Mutations at a Helical Interface with a gp53-like Domain

The target is a gp53-like domain-containing protein from Bacteroides; the sequence shown may be one domain of it.

Target sequence: NLSLNGYAKLNNGLLVQWGRVGGSSTASYSVTMPTSFYNTEYKIFATVYKPSSDSAVYSSSPLAINKTVSRFYLNRNYASGGTTGLSQESWDWFAIGR

Starting binder, a 75-residue minibinder: DDDWQKNMIKMLINMLKNLLKRLKSWKADGGDDEDGEDRKVLKEMAKAMMEILKEQFPGSPEFKELVKEFEEAMQ

Predicted complex (target, then binder):
């Protein structure tokens, strides 16, 4: 599946999924993946899409709590000049597992 | 929609570039054996992104440049 939110099975048997989530005022944003992993041991990488500030630090943490085979939660934060807060930018994510 | 495919490829290329930067930073900070599970996971993600791009985007000059960056980061 080669959509913006998509998935592919690799030759080594691993499943990969990817997508983009839009801005949200919800601190723990729910990301529903296109398909399901075999178990919850999959790993997640996320990065900000079109950050609003070149000088801000953007970070995210996939949550281990409430992780399912088809859904994870993503915290998204920024820090700039002593100010911190919830990142309301879009974020790209990538997940790999079985 | 052709725009979605272009956006997906562009997204994967950008994520791979950021991931390779992180791998290079880990290499500089800790050498071979520091925190091997996290580094191994990042390497597996990089390999997966390369495989998707190789199948979908093999003839692009941008992809050929990524292959060089990938090989450097995976050393």
């Amino acid at each position: 599946n080669l959509s913006l939110n998509g998935y592919a099975k690799l030759n080594n048997g691993l499943l990969v999924q990817w997508g983009r989530v839009g801005g949200s005022s919800t601190a723990s944003y729910s990301v529903t993946m296109p398909t399901s992993f075999y178990n919850t041991e999959y790993k997640i990488f996320a990065t900000v899409y079109k950050p609003s500030s070149d000088s801000a630090v953007y970070s995210s943490s996939p949550l281990a709590i409430n992780k399912t085979v088809s859904r994870f939660y993503l915290n998204r934060n920024y820090a700039s000049g002593g100010t911190t807060g919830l990142s309301q930018e879009s974020w790209d994510w990538f997940a790999i597992g079985r | 929609d052709d725009d979605w495919q272009k956006n997906m490829i562009k997204m994967l290329i950008n994520m791979l570039k950021n991931l390779l930067k992180r791998l290079k930073s880990w290499k500089a900070d800790g050498g071979d054996d520091e925190d091997g599970e996290d580094r191994k996971v990042l390497k597996e993600m990089a390999k997966a992104m390369m495989e998707i791009l190789k199948e979908q985007f093999p003839g692009s000059p941008e992809f050929k440049e990524l292959v060089k960056e990938f090989e450097e980061a995976m050393q």

The site is a patch of target strands with a loop beside it. Trp18, Phe45 and Phe94 give it an aromatic surface, Leu10, Val16 and Ile96 add oily side chains, and Lys43 and Asp92 add charge. The loop runs from Leu2 to Asn5. The binder covers the patch with helix 1 and helix 2, mostly through methionine, leucine, isoleucine and alanine. All structures and all effects on binding described here are computed by a prediction model; none has been measured in a laboratory. Each candidate is compared with the parent sequence, the best design so far.

1. What happens when the starting design takes the mutations M15F, E44L, M49N and E51K? Binder Met15 packs against target Phe45, Thr47, Asp92, Trp93 and Phe94, and Met49 against Phe94. Glu44 and Glu51 only graze the target. Prediction: the candidate is predicted to weaken binding greatly, and the parent sequence stays. The model settles on no reliable placement, so no new contacts can be read. One likely factor is polar asparagine replacing an oily side chain at Phe94, but four mutations came together.

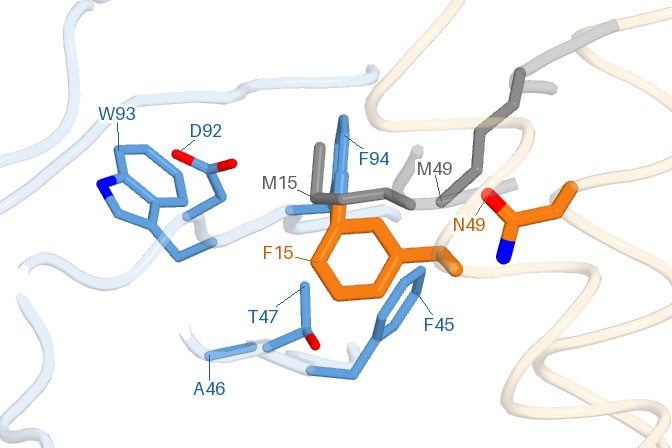
Binder mutations M15F and M49N near target Phe45, Ala46, Thr47, Asp92, Trp93 and Phe94, with old side chains gray, new ones orange and target residues blue. Only one of the repeated predictions is pictured each time, with dashes for its possible hydrogen bonds; the text counts only contacts that most of the models share.

2. Can helix 2 take E44D and M49I? Glu44 lightly touches target Leu14 and Ile96, while Met49 packs on Phe94. Prediction: binding is predicted to weaken greatly, so neither mutation is kept. Again the pose is unreliable. Both changes are chemically mild, and the contacts do not explain so large a loss.

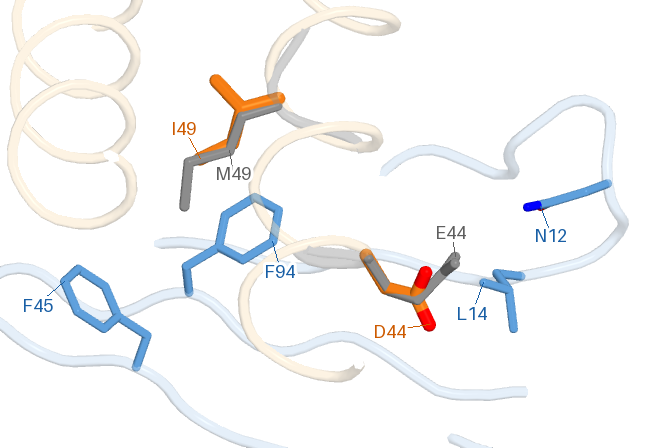
Binder mutations E44D and M49I, laid onto the parent's pose, near target Asn12, Leu14, Phe45 and Phe94.

3. What do M45S and A48N do in the middle of helix 2? Met45 packs on target Lys43, Ile44, Phe45, Phe94 and Ile96, and Ala48 sits against Phe94. Prediction: this pair, too, is predicted to weaken binding greatly, and the parent sequence is unchanged. No dependable contacts remain to compare. Probably two polar side chains suit this oily surface poorly.

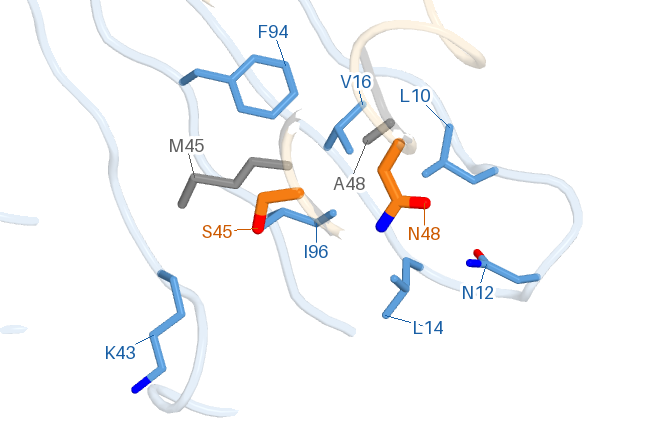
Binder mutations M45S and A48N, laid onto the parent's pose, near target Leu10, Asn12, Leu14, Val16, Lys43, Phe94 and Ile96.

4. How does the design respond to W4E and M45I? Trp4, early in helix 1, just brushes target Leu4; Met45 has the broad contacts described above. Prediction: the candidate is predicted to strengthen binding, and both mutations are carried forward. Glu4 now packs on Ser3 and Leu4. Ile45 keeps Phe45, Phe94 and Ile96 but gives up Lys43 and Ile44, and binder Ile52 loses Val16. Isoleucine is still oily, which likely suits the aromatic surface.

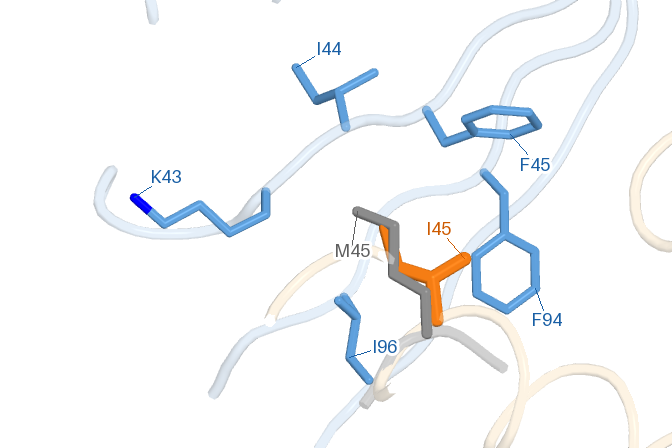
Binder mutation M45I near target Lys43, Ile44, Phe45, Phe94 and Ile96.

5. What follows from N7R, L12I and N18K, all on helix 1? Asn7 lightly touches target Leu4, Leu12 packs on Trp18 and Phe94, and Asn18 hydrogen-bonds to Thr47. Prediction: a gain, as the trio is predicted to strengthen binding and becomes part of the parent sequence. Lys18 packs on Thr47 and hydrogen-bonds to the backbone of Val48. Arg7 still only brushes Leu4, and Ile12 keeps Trp18 but not Phe94. The longer lysine probably helps by reaching Val48.

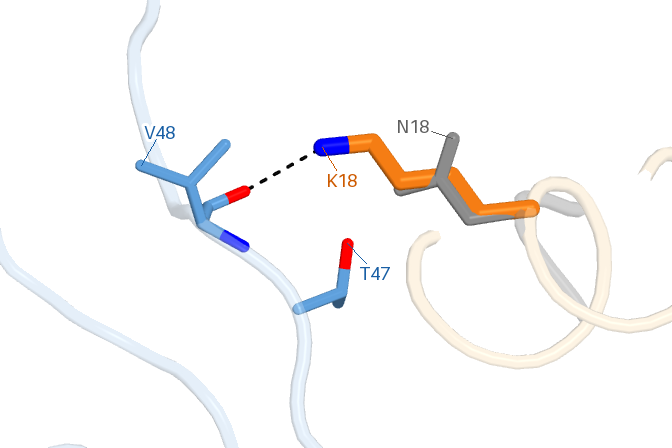
Binder mutation N18K near target Thr47 and Val48.

6. Does the new parent accept M15H and V41D? Met15 now packs on target Thr47, Asp92, Trp93 and Phe94, and Val41 on Lys43. Prediction: binding is predicted to weaken greatly, and both mutations are dropped. The pose is too uncertain to show new contacts. Histidine is more polar than methionine, which may cost packing on Trp93 and Phe94, though V41D was changed as well.

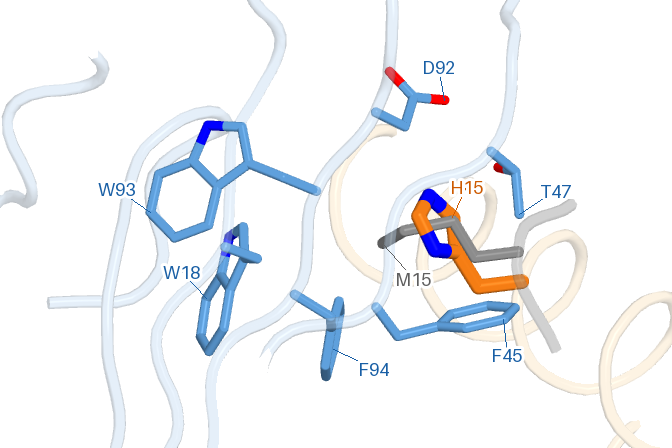
Binder mutation M15H near target Trp18, Phe45, Thr47, Asp92, Trp93 and Phe94.

7. What if E4K, Q5S and M15I are made together? Glu4 packs on target Ser3 and Leu4 and hydrogen-bonds to the Leu4 backbone. Gln5 grazes Leu2, and Met15 has the same contacts as before. Prediction: the model expects much weaker binding, and the parent sequence stays. It offers no trustworthy interface. E4K reverses a charge at the loop, a plausible part of the loss, but the three effects cannot be separated.

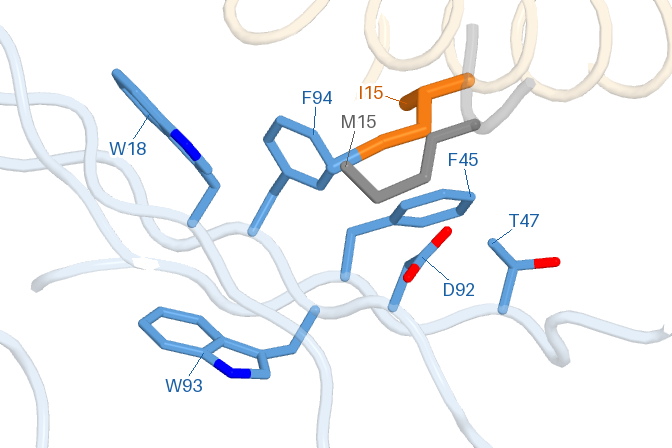
Binder mutation M15I near target Trp18, Phe45, Thr47, Asp92, Trp93 and Phe94.

8. What is the effect of M8Q, V41D, I52V and F57I? Met8 packs on target Leu2, Ser3, Leu4 and Trp18, Val41 on Lys43, and Ile52 on Trp18 and Phe94. Phe57 has no steady contact. Prediction: the candidate is predicted to strengthen binding, and all four mutations are carried forward. Gln8 packs on Leu4 and hydrogen-bonds to Trp18 and the Asn5 backbone. Asp41 still packs on Lys43, now with opposite charge, while Val52 keeps only Trp18. Glu4 loses its Leu4 contacts. The new polar contacts of Gln8 probably contribute.

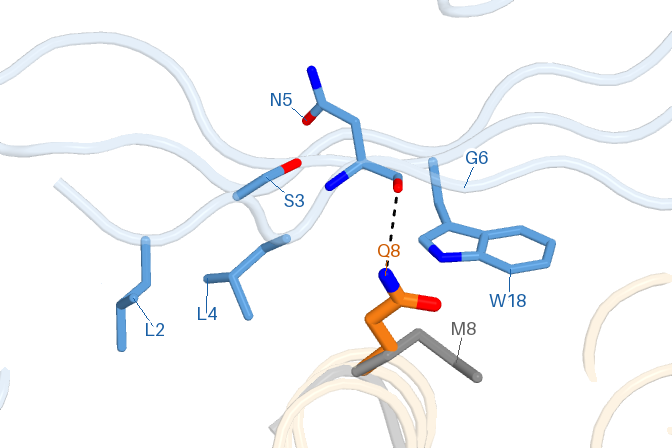
Binder mutation M8Q near target Leu2, Ser3, Leu4, Asn5, Gly6 and Trp18.

9. Where do D1S and L19A lead? Asp1 has no steady target contact, and Leu19, on helix 1, packs on target Phe45. Prediction: this pair is predicted to strengthen binding, and both mutations enter the parent sequence. Ala19 still packs on Phe45, Ser1 grazes Leu2, and Glu4 gains Leu2 and a hydrogen bond to the Ser3 backbone. The smaller alanine may simply fit well, but the contacts do not say which mutation matters.

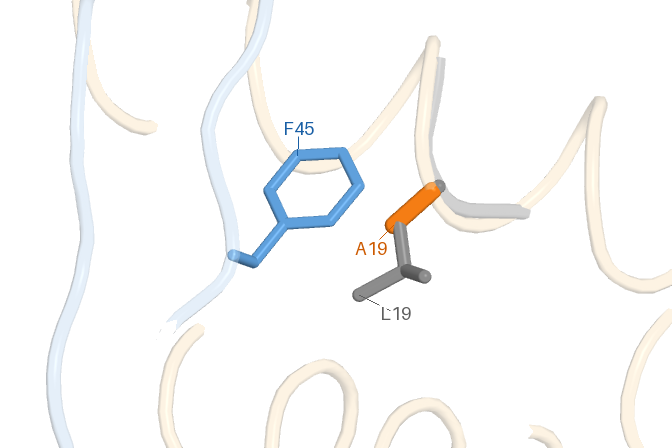
Binder mutation L19A near target Phe45.

10. How do R7M, K18N, M49I and E51L fare? Arg7 packs on target Leu4, and Lys18 on Thr47, with a hydrogen bond to the Val48 backbone. Met49 packs on Phe45 and Phe94, and Glu51 on Leu10. Prediction: a large loss, with binding predicted to weaken greatly; none is kept. The interface cannot be read reliably. Asparagine is shorter than lysine and uncharged, so losing the Val48 contact is one likely factor among four mutations.

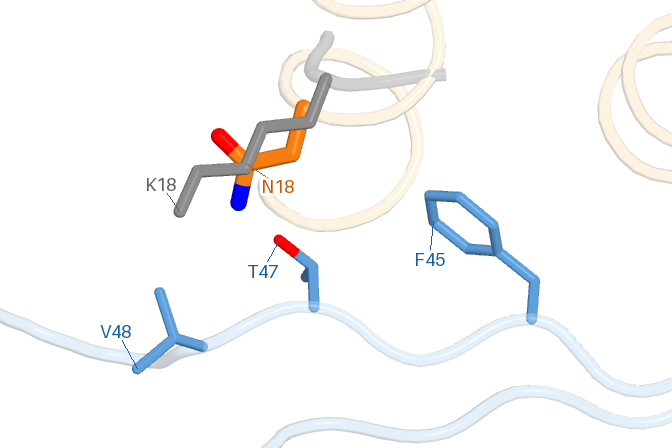
Binder mutation K18N near target Phe45, Thr47 and Val48.

11. Can E4Y and Q8H serve the loop? Glu4 packs on target Leu2 and Ser3 and hydrogen-bonds to the Ser3 backbone. Gln8 packs on Leu4 and Trp18, with hydrogen bonds to Trp18 and the backbones of Ser3 and Asn5. Prediction: the pair is predicted to weaken binding, and the parent sequence stays. Tyr4 keeps only Leu2 and His8 only Leu4. The lost hydrogen bonds are the likely reason.

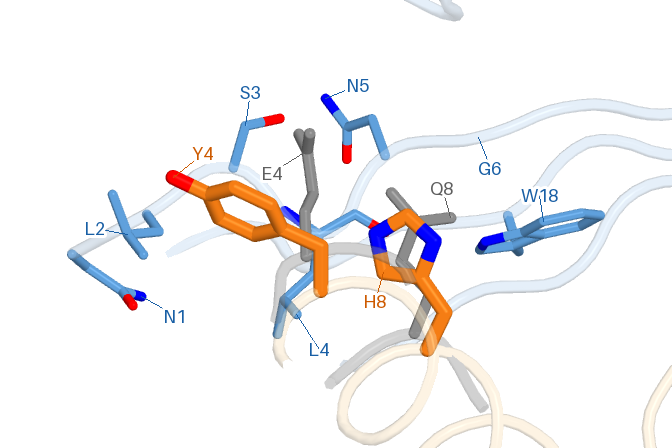
Binder mutations E4Y and Q8H near target Asn1, Leu2, Ser3, Leu4, Asn5, Gly6 and Trp18.

12. Do K21A, R22K and E71H matter? Arg22 lightly touches target Phe45 and Ala46; Lys21 and Glu71 have no steady contact. Prediction: binding is predicted to stay about the same, and the parent sequence is retained. None of the new residues holds a steady contact. That fits positions at the margin of the interface.

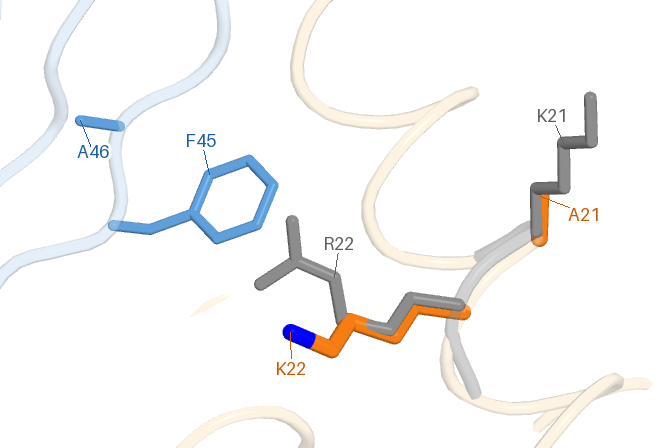
Binder mutations K21A and R22K near target Phe45 and Ala46.

13. What do E4D, R7Q, I12K and A48G do? Glu4 and Arg7 hold the loop as before, Ile12 packs on target Trp18, and Ala48 on Phe94 and Ile96. Prediction: the candidate is predicted to weaken binding greatly, and the parent sequence stays. Asp4 and Gln7 only graze Leu4, and Gly48 touches its neighbors lightly. Lys12 still packs on Trp18, while Gln8 trades its earlier hydrogen bonds for one to the Leu2 backbone. Shorter side chains at 4 and 48 probably loosen the packing.

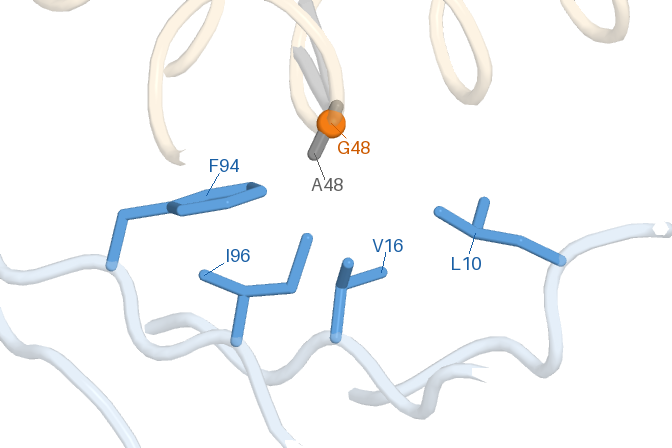
Binder mutation A48G near target Leu10, Val16, Phe94 and Ile96.

14. Would R7L, Q8Y and M11Y suit helix 1? Arg7 packs on target Leu4, Gln8 has its hydrogen bonds to the loop and Trp18, and Met11 packs on Leu4, Trp18, Gly19 and Asp92. Prediction: binding is predicted to weaken greatly, so all three are set aside. Leu7 keeps Leu4, Tyr8 keeps only Trp18, and Tyr11 loses Trp18 and Asp92 but gains Arg20. Glu4 also loses its loop contacts. Two bulky tyrosines probably disturb this end of the interface.

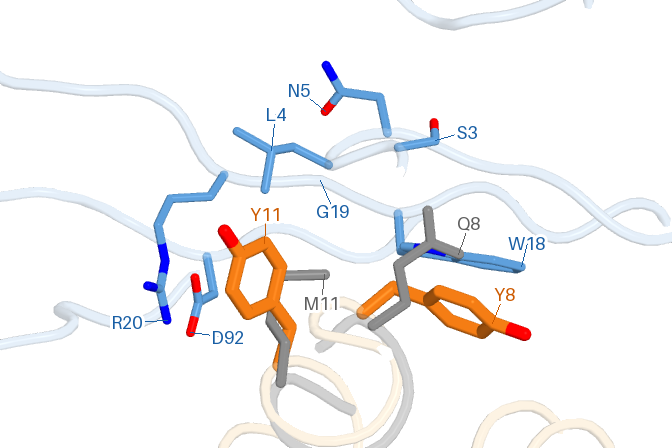
Binder mutations Q8Y and M11Y near target Ser3, Leu4, Asn5, Trp18, Gly19, Arg20 and Asp92.

15. What changes with K6R, K24R, A48G and E51V? Lys6 and Lys24 have no steady contact, Ala48 packs on target Phe94 and Ile96, and Glu51 on Leu10. Prediction: the candidate is predicted to weaken binding, and the parent sequence is kept. Gly48 makes only light contacts, Val51 still packs on Leu10, and Glu4 loses its hydrogen bond to Ser3. Glycine has no side chain to pack, a likely part of the loss.

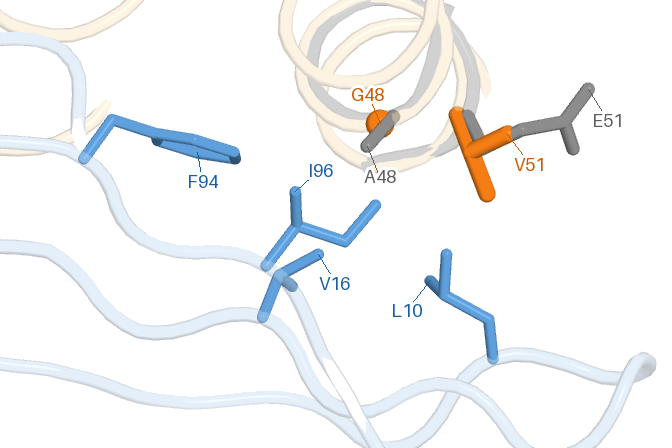
Binder mutations A48G and E51V near target Leu10, Val16, Phe94 and Ile96.

16. How are E4H, K18L and D41L tolerated? Glu4 holds target Leu2 and Ser3, Lys18 holds Thr47 and the Val48 backbone, and Asp41 packs on Lys43. Prediction: together they are predicted to weaken binding greatly, and the parent sequence stays. No new contact can be trusted. All three remove a charged side chain that touches the target, which may be the common cause.

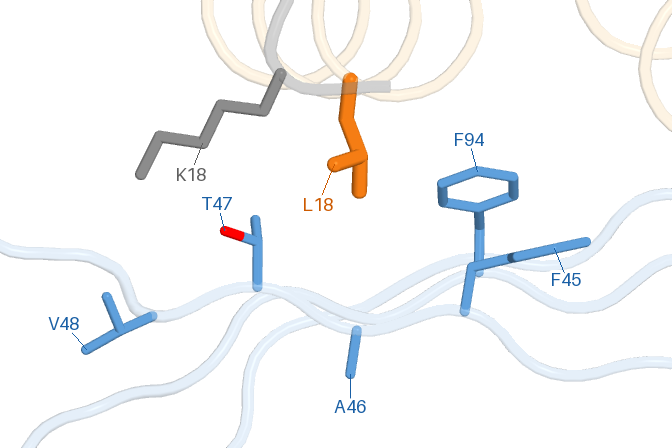
Binder mutation K18L near target Phe45, Ala46, Thr47, Val48 and Phe94.

17. What becomes of I12E, R22M, I45M and E51K? Ile12 packs on target Trp18, Ile45 on Phe45 and Phe94, and Glu51 on Leu10; Arg22 only grazes Phe45 and Ala46. Prediction: binding is predicted to weaken greatly, and none is adopted. The pose is unreliable. Placing charged glutamate against Trp18 is a likely problem, though not an isolated one.

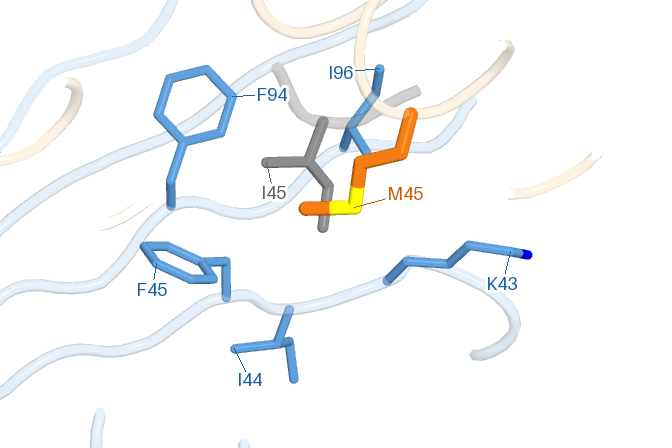
Binder mutation I45M, laid onto the parent's pose, near target Lys43, Ile44, Phe45, Phe94 and Ile96.

The best design overall is therefore the candidate from paragraph 9. It is predicted to bind far more strongly than the starting design and carries D1S, W4E, N7R, M8Q, L12I, N18K, L19A, V41D, M45I, I52V and F57I.

Final binder: SDDEQKRQIKMIINMLKKALKRLKSWKADGGDDEDGEDRKDLKEIAKAMMEVLKEQIPGSPEFKELVKEFEEAMQ

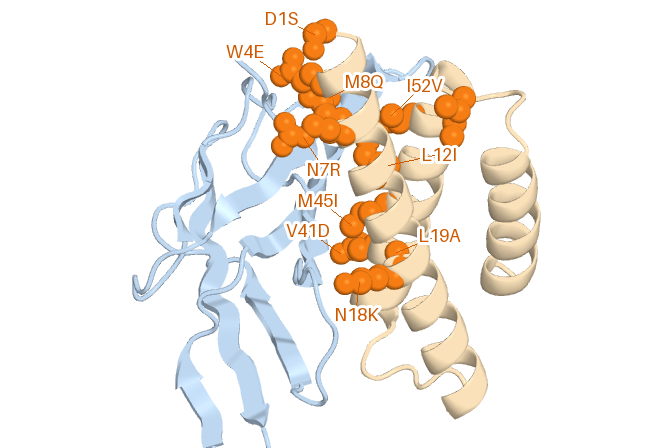
The whole final complex, with the target pale blue, the binder pale orange and the side chains that differ from the start as orange spheres.

What does this target want from a binder? The predictions favor an oily core flanked by well-placed polar residues. Facing Trp18, Phe45, Phe94 and Ile96, they favor Met11, Ile12, Met15, Ala19, Ile45, Ala48, Met49 and Val52. Phenylalanine, histidine and isoleucine at 15 all appear in losing candidates, as do asparagine and isoleucine at 49, and asparagine and glycine at 48. At the loop, the predictions favor Glu4, Arg7 and Gln8; every later replacement at these positions came in a weaker candidate. Lys18 suits Thr47 and Val48, and Asp41 can face Lys43, though V41D appears in both a losing and a winning candidate. Glu51, beside Leu10, is also best left alone. The advice is to avoid polar or charged residues in the oily core, bulky aromatics at 8 and 11, and loss of the charges at 4 and 18. Most mutations were tried in groups, so these are leanings rather than proven rules for single positions.